Reading the interface between an antibody and a DUF1364 protein

The target is a DUF1364 domain-containing protein from Pseudomonadota, and the binder is an antibody Fv. Every structure and every effect on binding described here is inferred by computation, not observed in an experiment.

Target sequence: MNPKLRQSARGRECTLRLAGACNRNPETTVLCHVKTGGMGRKCPDTAAFFGCSDCHSIYDRADSRWMDYGQDYLAAQALRALVETHEIWKTEGLLNA

Starting heavy and light variable domains: VH: EVQLVQSGAEVKKPGSSVKVSCKASGYIFTTLSMHWVRQAPGQSLEWIGYIYPRDGETDYNQKFKNRATLTVDNPTNTAYMELSSLRSEDTAFYYCVNPYKFGSYWGQGTLVTVSS VL: DIQLTQSPSTLSASVGDRVTITCRASESLSKHGKNHLTWFQQKPGKAPKLLMYAASNLASGVPSRFSGSGSGTEFTLTISSLQPDDFATYYCQQNVSPHWSFGQGTKVEVK

In silico complex, binder last:
Amino acid sequence: MNPKLRQSARGRECTLRLAGACNRNPETTVLCHVKTGGMGRKCPDTAAFFGCSDCHSIYDRADSRWMDYGQDYLAAQALRALVETHEIWKTEGLLNA
Amino acid sequence: EVQLVQSGAEVKKPGSSVKVSCKASGYIFTTLSMHWVRQAPGQSLEWIGYIYPRDGETDYNQKFKNRATLTVDNPTNTAYMELSSLRSEDTAFYYCVNPYKFGSYWGQGTLVTVSS
Amino acid sequence: DIQLTQSPSTLSASVGDRVTITCRASESLSKHGKNHLTWFQQKPGKAPKLLMYAASNLASGVPSRFSGSGSGTEFTLTISSLQPDDFATYYCQQNVSPHWSFGQGTKVEVK
């Protein structure tokens, strides 16, 4: 767990930005871990992106709207979001944590 | 110390266009949407749209969708709102707004006056 | 399209009065345990100033006489003891989606 990376999500706009669902409200943004498959596996905090409450709920499949996007699309968007989030972390000097 | 500094007041004739600028500082410009809101004198606030600077994604209030154009120039940290086919009812203060969670940062406003 | 209706539209009050302003939404602003309702104060010739976010959280630098409450579709802004600096127009705003909307405003003016 890396508290600095989790805190870096607060007040930031979502990097996932799912079309039609993203609320773009920085008040709701949290660190969202990438799914790598496998029951019980957890990604390190560096394998994550900034997700608003709506995008996070959809990505985790807690919101049934995930079916409208499909798994392949969500995985591709999560990869893009990961890259964008890492660029922000690099710019702010947070990746050495 | 997020700051949004807008261009100066404009006087325009009906049928013309106006382009208002908003220069941002104090945050990573490409990572936060810029919203535009207007307020006619004595009236309520009206949302125009947003632009996400990194990828240029926009969305608009339906009322403005065919007349408003939001753009950015990322190297200069500047957002633009262009409104075409101006009418007298477009006379208003135009604001750029940063939706940062624990603050709400507004430009100083740009008065656009549309008159014959 | 989420519509916000404020009441009253205009309120006459004296210094020291308790003032309550109501904002009603056409649909729930509650998502994931948060209420996505924001309050702004605006004085003539100035941009709106943030007062409250997420319905009940006081913005930095705002006096504690301001408070917000409510959930779902009904929200209130309260000024416990009105001060001369508080004569202004107050707006509610929803940010449950990126398509913002604003209430029509409540003008608080001297009696």

The site spans loop residues between R10 and N25, the helical P26 to T28, a patch around D54, and a helix face from E84 to E92. Target residues have no prefix, while the binder's carry H: for heavy or L: for light. Numbering runs sequentially along each chain and follows no antibody scheme.

At the start, CDR-H1 lies against E13, I88, T91 and E92, and CDR-H2 reaches E13, R17, R24, E84 and E87. CDR-H3 touches P26, while the light chain meets N23 to N25, E27, S53 and D54. Each round alters the best design so far, called the incumbent, and is judged against it.

Is the L:P98->L variant predicted to be a poorer binder than the starting design? Yes, far poorer. The CDR-L3 proline rests against N23 and R24, whereas the leucine variant cannot be placed on the target with confidence. Proline restrains the backbone and offers a compact surface, and leucine may sacrifice both. The starting design remains the incumbent.

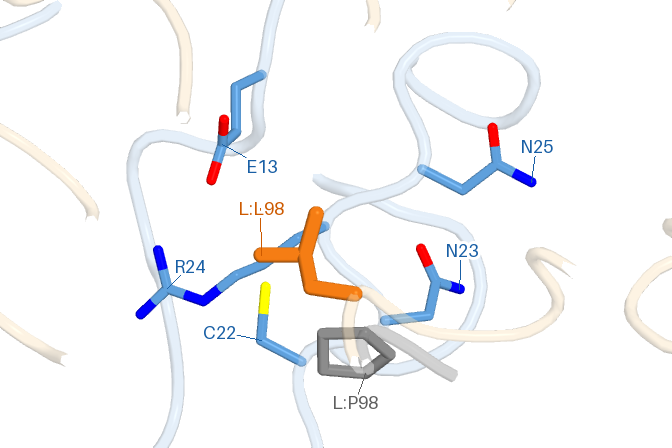
L:P98->L laid onto the earlier design's pose near N23, R24 and N25, with the old side chain gray, the new one orange and target residues blue. Only one of the repeated predictions is pictured each time, with dashes for its possible hydrogen bonds; some don't hold up in repeat predictions, and the text doesn't count them.

Explain whether H:T31->Y gains or loses predicted affinity. It loses affinity, and the change is dropped. Threonine and tyrosine both lie against I88 from CDR-H1, so the larger ring finds no new partner. Elsewhere, L:H32 picks up contact and a hydrogen bond with S57, while L:N95 loses its hydrogen bond to E27. These mixed shifts do not clearly explain the loss.

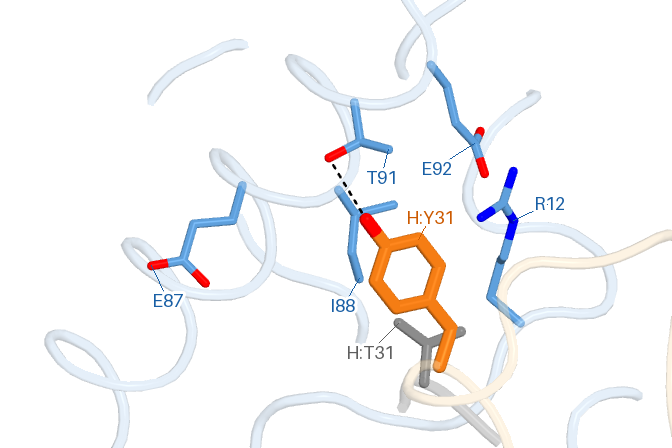
H:T31->Y with target residues E87, I88, T91 and E92.

True or false: L:P98->R makes the modelled binding weaker. True, much weaker. The proline's fit against N23 and R24 gives way to a complex with no reliable pose. Arginine would put positive charge near R24, but uncharged leucine also fares badly, so losing the proline's shape is the likelier common cause. Proline stays.

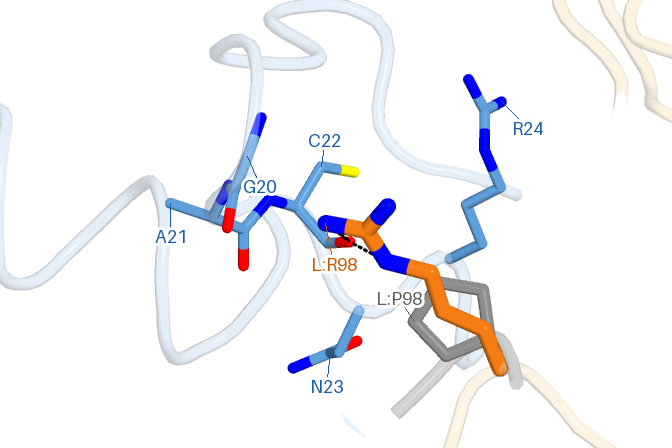
L:P98->R with target residues C22, N23 and R24.

Rank H:Y52->W plus L:N95->S against the incumbent: which is expected to bind more strongly? The incumbent, by a wide margin. Its CDR-H2 tyrosine presses on E13 and R17 and hydrogen bonds to R17, while its CDR-L3 asparagine hydrogen bonds to N25 and E27. The variant has no dependable pose. Tryptophan is bulkier and lacks the hydroxyl, and serine has less reach than asparagine, so either could be responsible. Neither is kept.

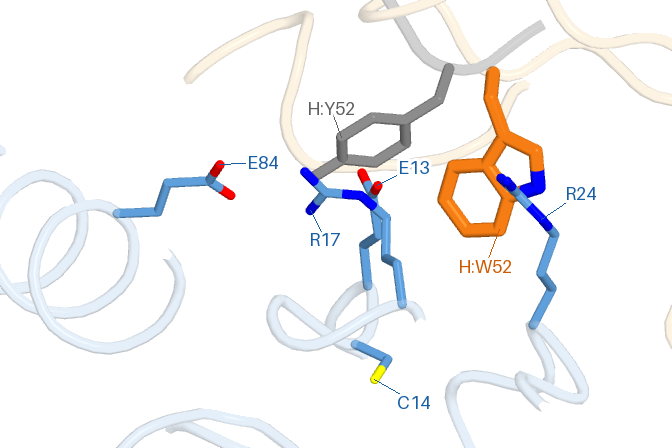
H:Y52->W with target residues E13, R17 and R24.

Would H:K101->S tighten or loosen the predicted grip? Tighten it. The CDR-H3 lysine only grazes G11, but serine settles against it. Glycine has no side chain, so a small partner can plausibly come close to the backbone here, and removing a positive charge near R10 may also help. This variant becomes the incumbent.

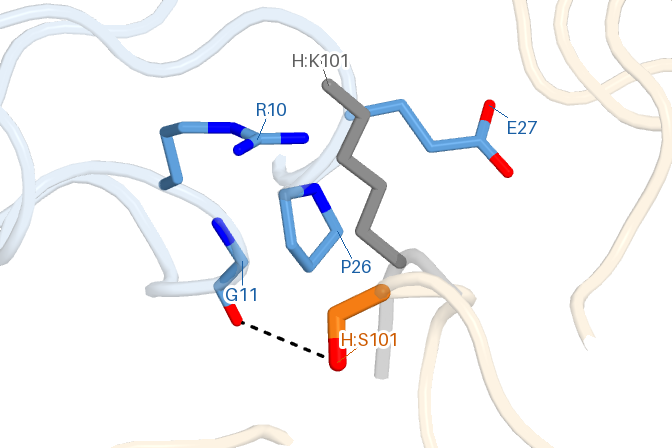
H:K101->S with target residues R10, G11, P26 and E27.

What is the likely effect of L:K34->L? Probably no real change in predicted binding. The CDR-L1 lysine hardly reaches T28, whereas leucine lies against it, and L:H32 gains a hydrogen bond to S57. Leucine should suit threonine's methyl group, yet the added contacts bring no clear benefit. The incumbent keeps its lysine.

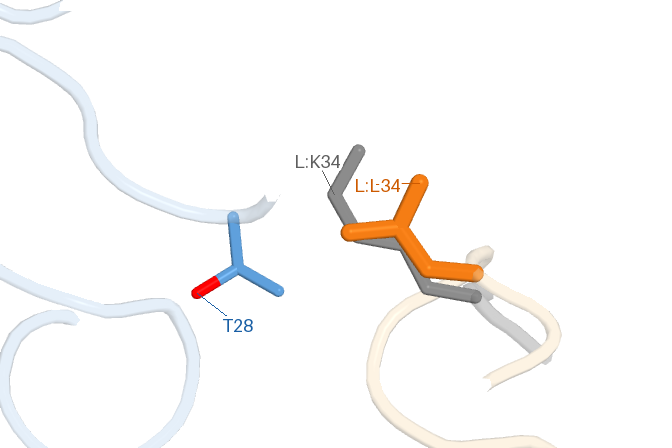
L:K34->L with target residue T28.

Is the H:S101->N variant a poorer binder than the incumbent? Yes, it is computed to be poorer. Serine sits snugly on G11, while asparagine, like the original lysine, makes only glancing contact. Since asparagine is uncharged, size now looks a better explanation than charge alone. Serine is retained.

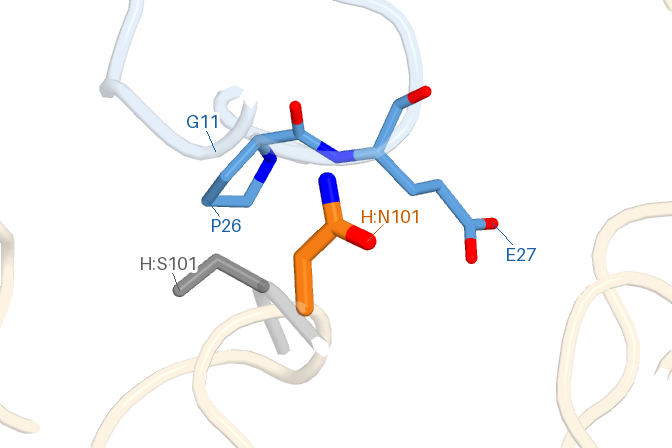
H:S101->N with target residues G11, P26 and E27.

Explain whether H:S101->L together with L:S97->E gains or loses affinity. It is predicted to lose a great deal. In the incumbent, H:S101 meets G11 and L:S97, in CDR-L3, just brushes N23. The variant yields no trustworthy placement. Leucine's bulk would fit the pattern of larger residues doing worse beside G11, but the new glutamate could also be at fault. Both changes are discarded.

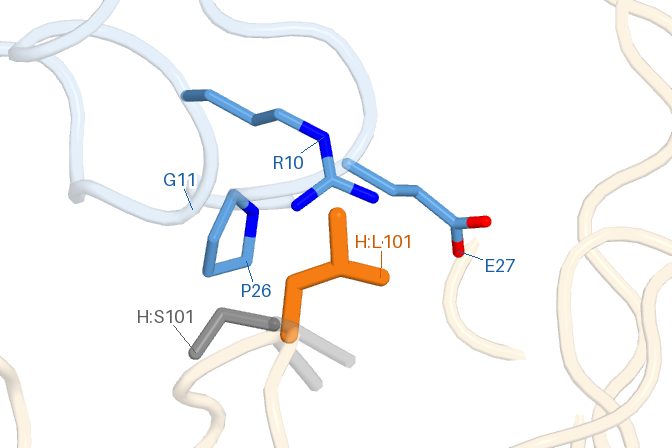
H:S101->L with target residues R10, G11, P26 and E27.

True or false: L:K34->H with L:A54->Y weakens predicted binding. True, and greatly. Histidine loses even the lysine's faint touch on T28. In CDR-L2, where alanine skims E27, tyrosine does no more than skim E27 and T28. The pose shifts, costing the heavy chain its H:I28 contact with T91, its H:Y52 hydrogen bond to R17 and its H:S101 contact with G11. The large tyrosine may push the binder out of place, though it is not tested alone. The incumbent stands.

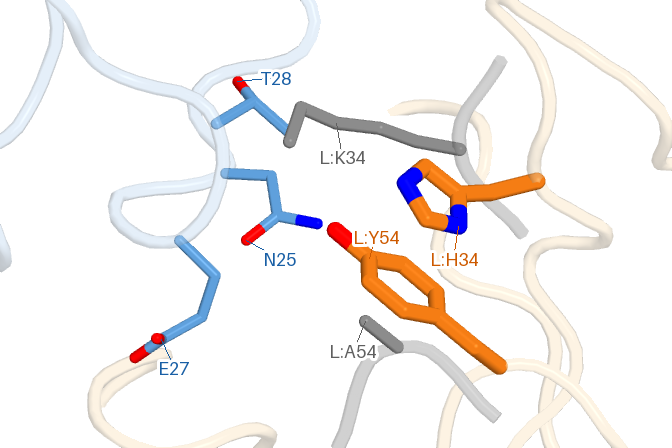
L:A54->Y and L:K34->H with target residues N25, E27 and T28.

Rank H:L32->I plus H:R54->P against the incumbent: which binds more strongly? The incumbent appears far stronger in the model and is kept. Its CDR-H1 leucine lies on E13, and its CDR-H2 arginine forms salt bridges with E84 and E87. No convincing pose emerges for the variant. Proline removes the charge and constrains the loop, making it a natural suspect, but the differently branched isoleucine cannot be cleared.

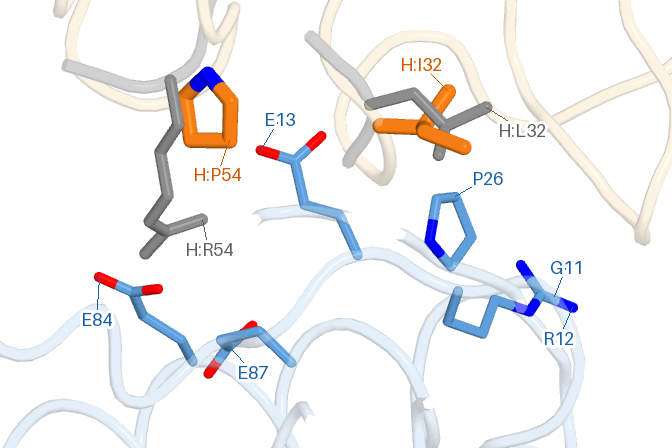
H:L32->I and H:R54->P with target residues R12, E13, E84 and E87.

Would H:L32->H with H:F102->L tighten or loosen the grip? The prediction is that they tighten it. Histidine keeps the old contact with E13 and adds R12, a polar neighborhood that should suit its ring. In CDR-H3, phenylalanine scarcely meets R10 and G11, whereas leucine nestles against both and against E27. H:Y100 now lies on R12, H:S101 trades its packing on G11 for a backbone-to-backbone hydrogen bond, and L:K31 regains its packing against D54. CDR-H3 seems to seat more closely on the target loop, though the credit cannot be divided between the changes. Both enter the new incumbent.

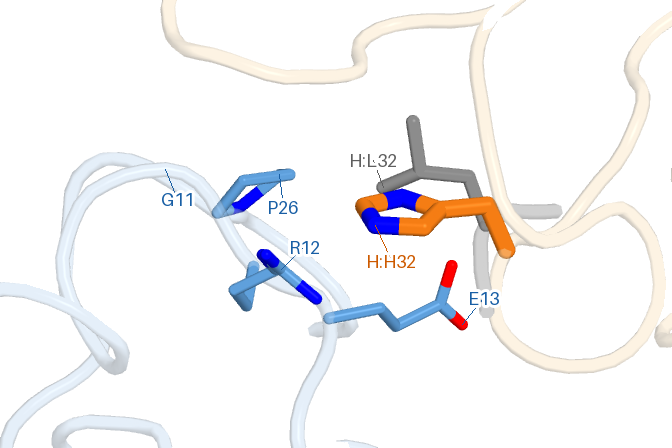
H:L32->H with target residues G11, R12, E13 and P26.

What is the likely effect of H:P99->K? A gain in predicted binding. The CDR-H3 proline rests on P26, and lysine preserves that contact while forming a salt bridge with E27. Its hydrocarbon stem suits the target's proline ring, and its charged tip suits the glutamate. L:H32 also gains contact with S57 and a hydrogen bond to D63, and L:K34 settles on T28. L:N95 gives up its hydrogen bond to E27 and its backbone hydrogen bond to N25, evidently an affordable trade. This variant takes over as the incumbent.

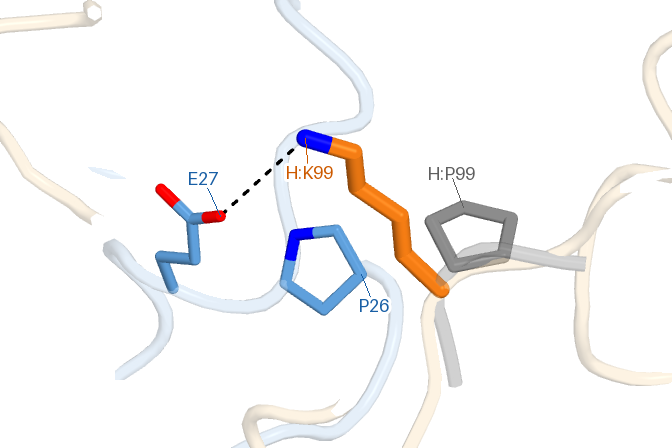
H:P99->K with target residues P26 and E27.

Is the H:R54->Q variant expected to be a poorer binder than the incumbent? Yes. Arginine lies along E84 and pairs its charge with E84 and E87, while glutamine offers only a hydrogen bond to E84. This isolated change suggests that the acidic helix face wants positive charge, with polarity alone falling short. Arginine stays.

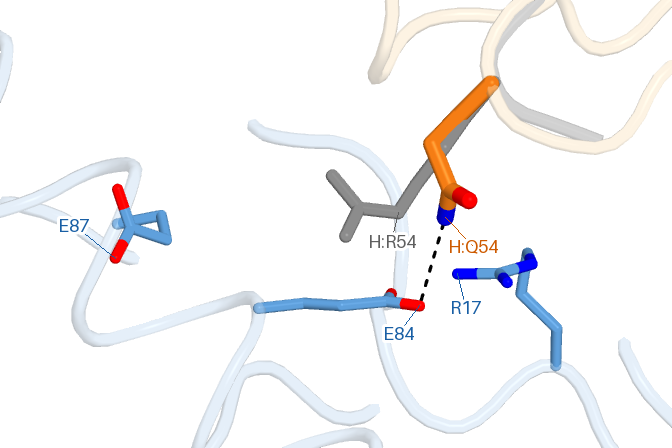
H:R54->Q with target residues R17, E84 and E87.

Explain whether H:E57->D gains or loses affinity. Neither, as predicted affinity is roughly conserved. This CDR-H2 glutamate forms a salt bridge with R24 in the starting design but is only marginally in contact in the incumbent. The shorter aspartate restores the bridge without a clear gain, perhaps because either acid supplies similar charge near R24. Glutamate is left in place.

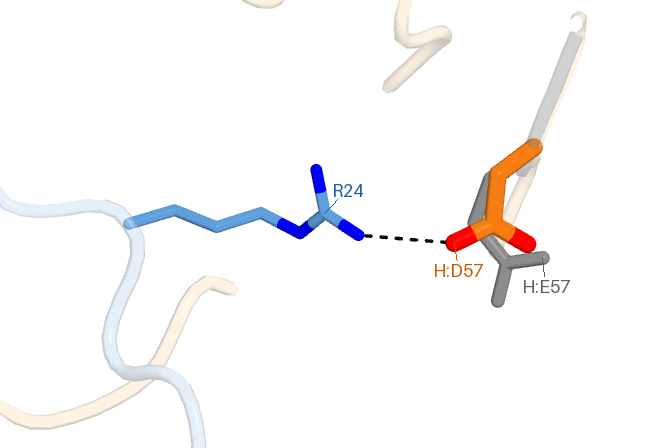
H:E57->D with target residue R24.

True or false: L:A54->S with L:S97->G makes the binder weaker. False, its predicted binding barely shifts. Where alanine only skims E27, serine hydrogen bonds to it, with the backbone also taking part. Glycine, like the serine it replaces, hardly touches N23. The new bonds may merely replace bonds to water, or a more flexible CDR-L3 may offset them. Neither change is carried forward.

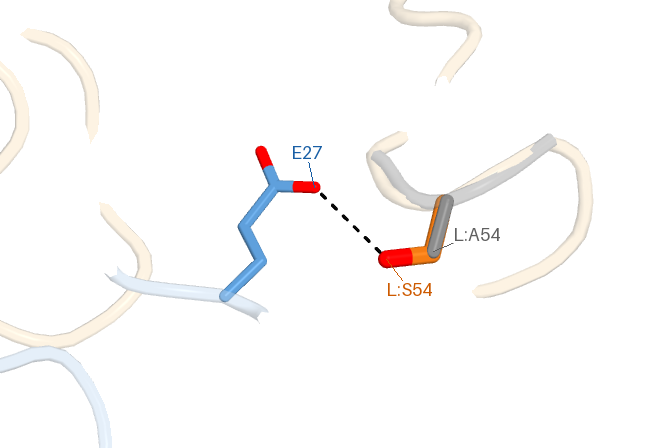
L:A54->S with target residue E27.

The best design overall combines H:L32->H, H:P99->K, H:K101->S and H:F102->L with the original light chain. It is predicted to bind far better than the starting design, with a confidently modelled interface.

Final sequences: VH: EVQLVQSGAEVKKPGSSVKVSCKASGYIFTTHSMHWVRQAPGQSLEWIGYIYPRDGETDYNQKFKNRATLTVDNPTNTAYMELSSLRSEDTAFYYCVNKYSLGSYWGQGTLVTVSS VL: DIQLTQSPSTLSASVGDRVTITCRASESLSKHGKNHLTWFQQKPGKAPKLLMYAASNLASGVPSRFSGSGSGTEFTLTISSLQPDDFATYYCQQNVSPHWSFGQGTKVEVK

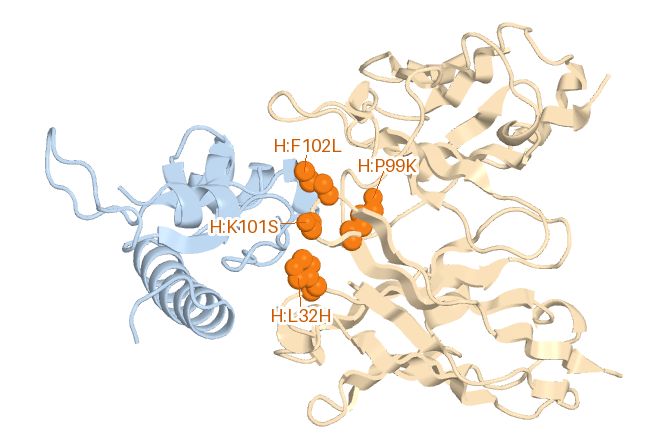
The whole final complex, with the target pale blue, the binder pale orange and the side chains that differ from the start shown as orange spheres.

For this target, the predictions favor a CDR-H3 that fits closely against R10 to R12 and reaches P26 and E27. That means a small serine at H:101 beside G11 and a lysine at H:99 to meet E27, along with the pairing of histidine at H:32 and leucine at H:102. They also favor keeping a positive arginine at H:54 for E84 and E87, and proline at L:98 against N23 and R24.

Other modelled contacts are sensible to preserve, although none is tested alone. These include H:S33 with E13, H:Y52 and H:D55 with R17, H:Y50 with R24, and H:I28 on the helix around I88. On the light chain, L:H36 and L:N95 hydrogen bond to N25, while L:K31 and L:H32 cover the patch around D54.

The predictions argue against larger residues at H:101, tyrosine at H:31, loss of charge at H:54, and leucine or arginine at L:98. Bulky replacements at H:52 and L:54 deserve caution, though each appears only alongside another change. Extra contacts from L:34, H:57 or L:54 bring no clear predicted gain, so a new contact is not in itself a sign of a better design.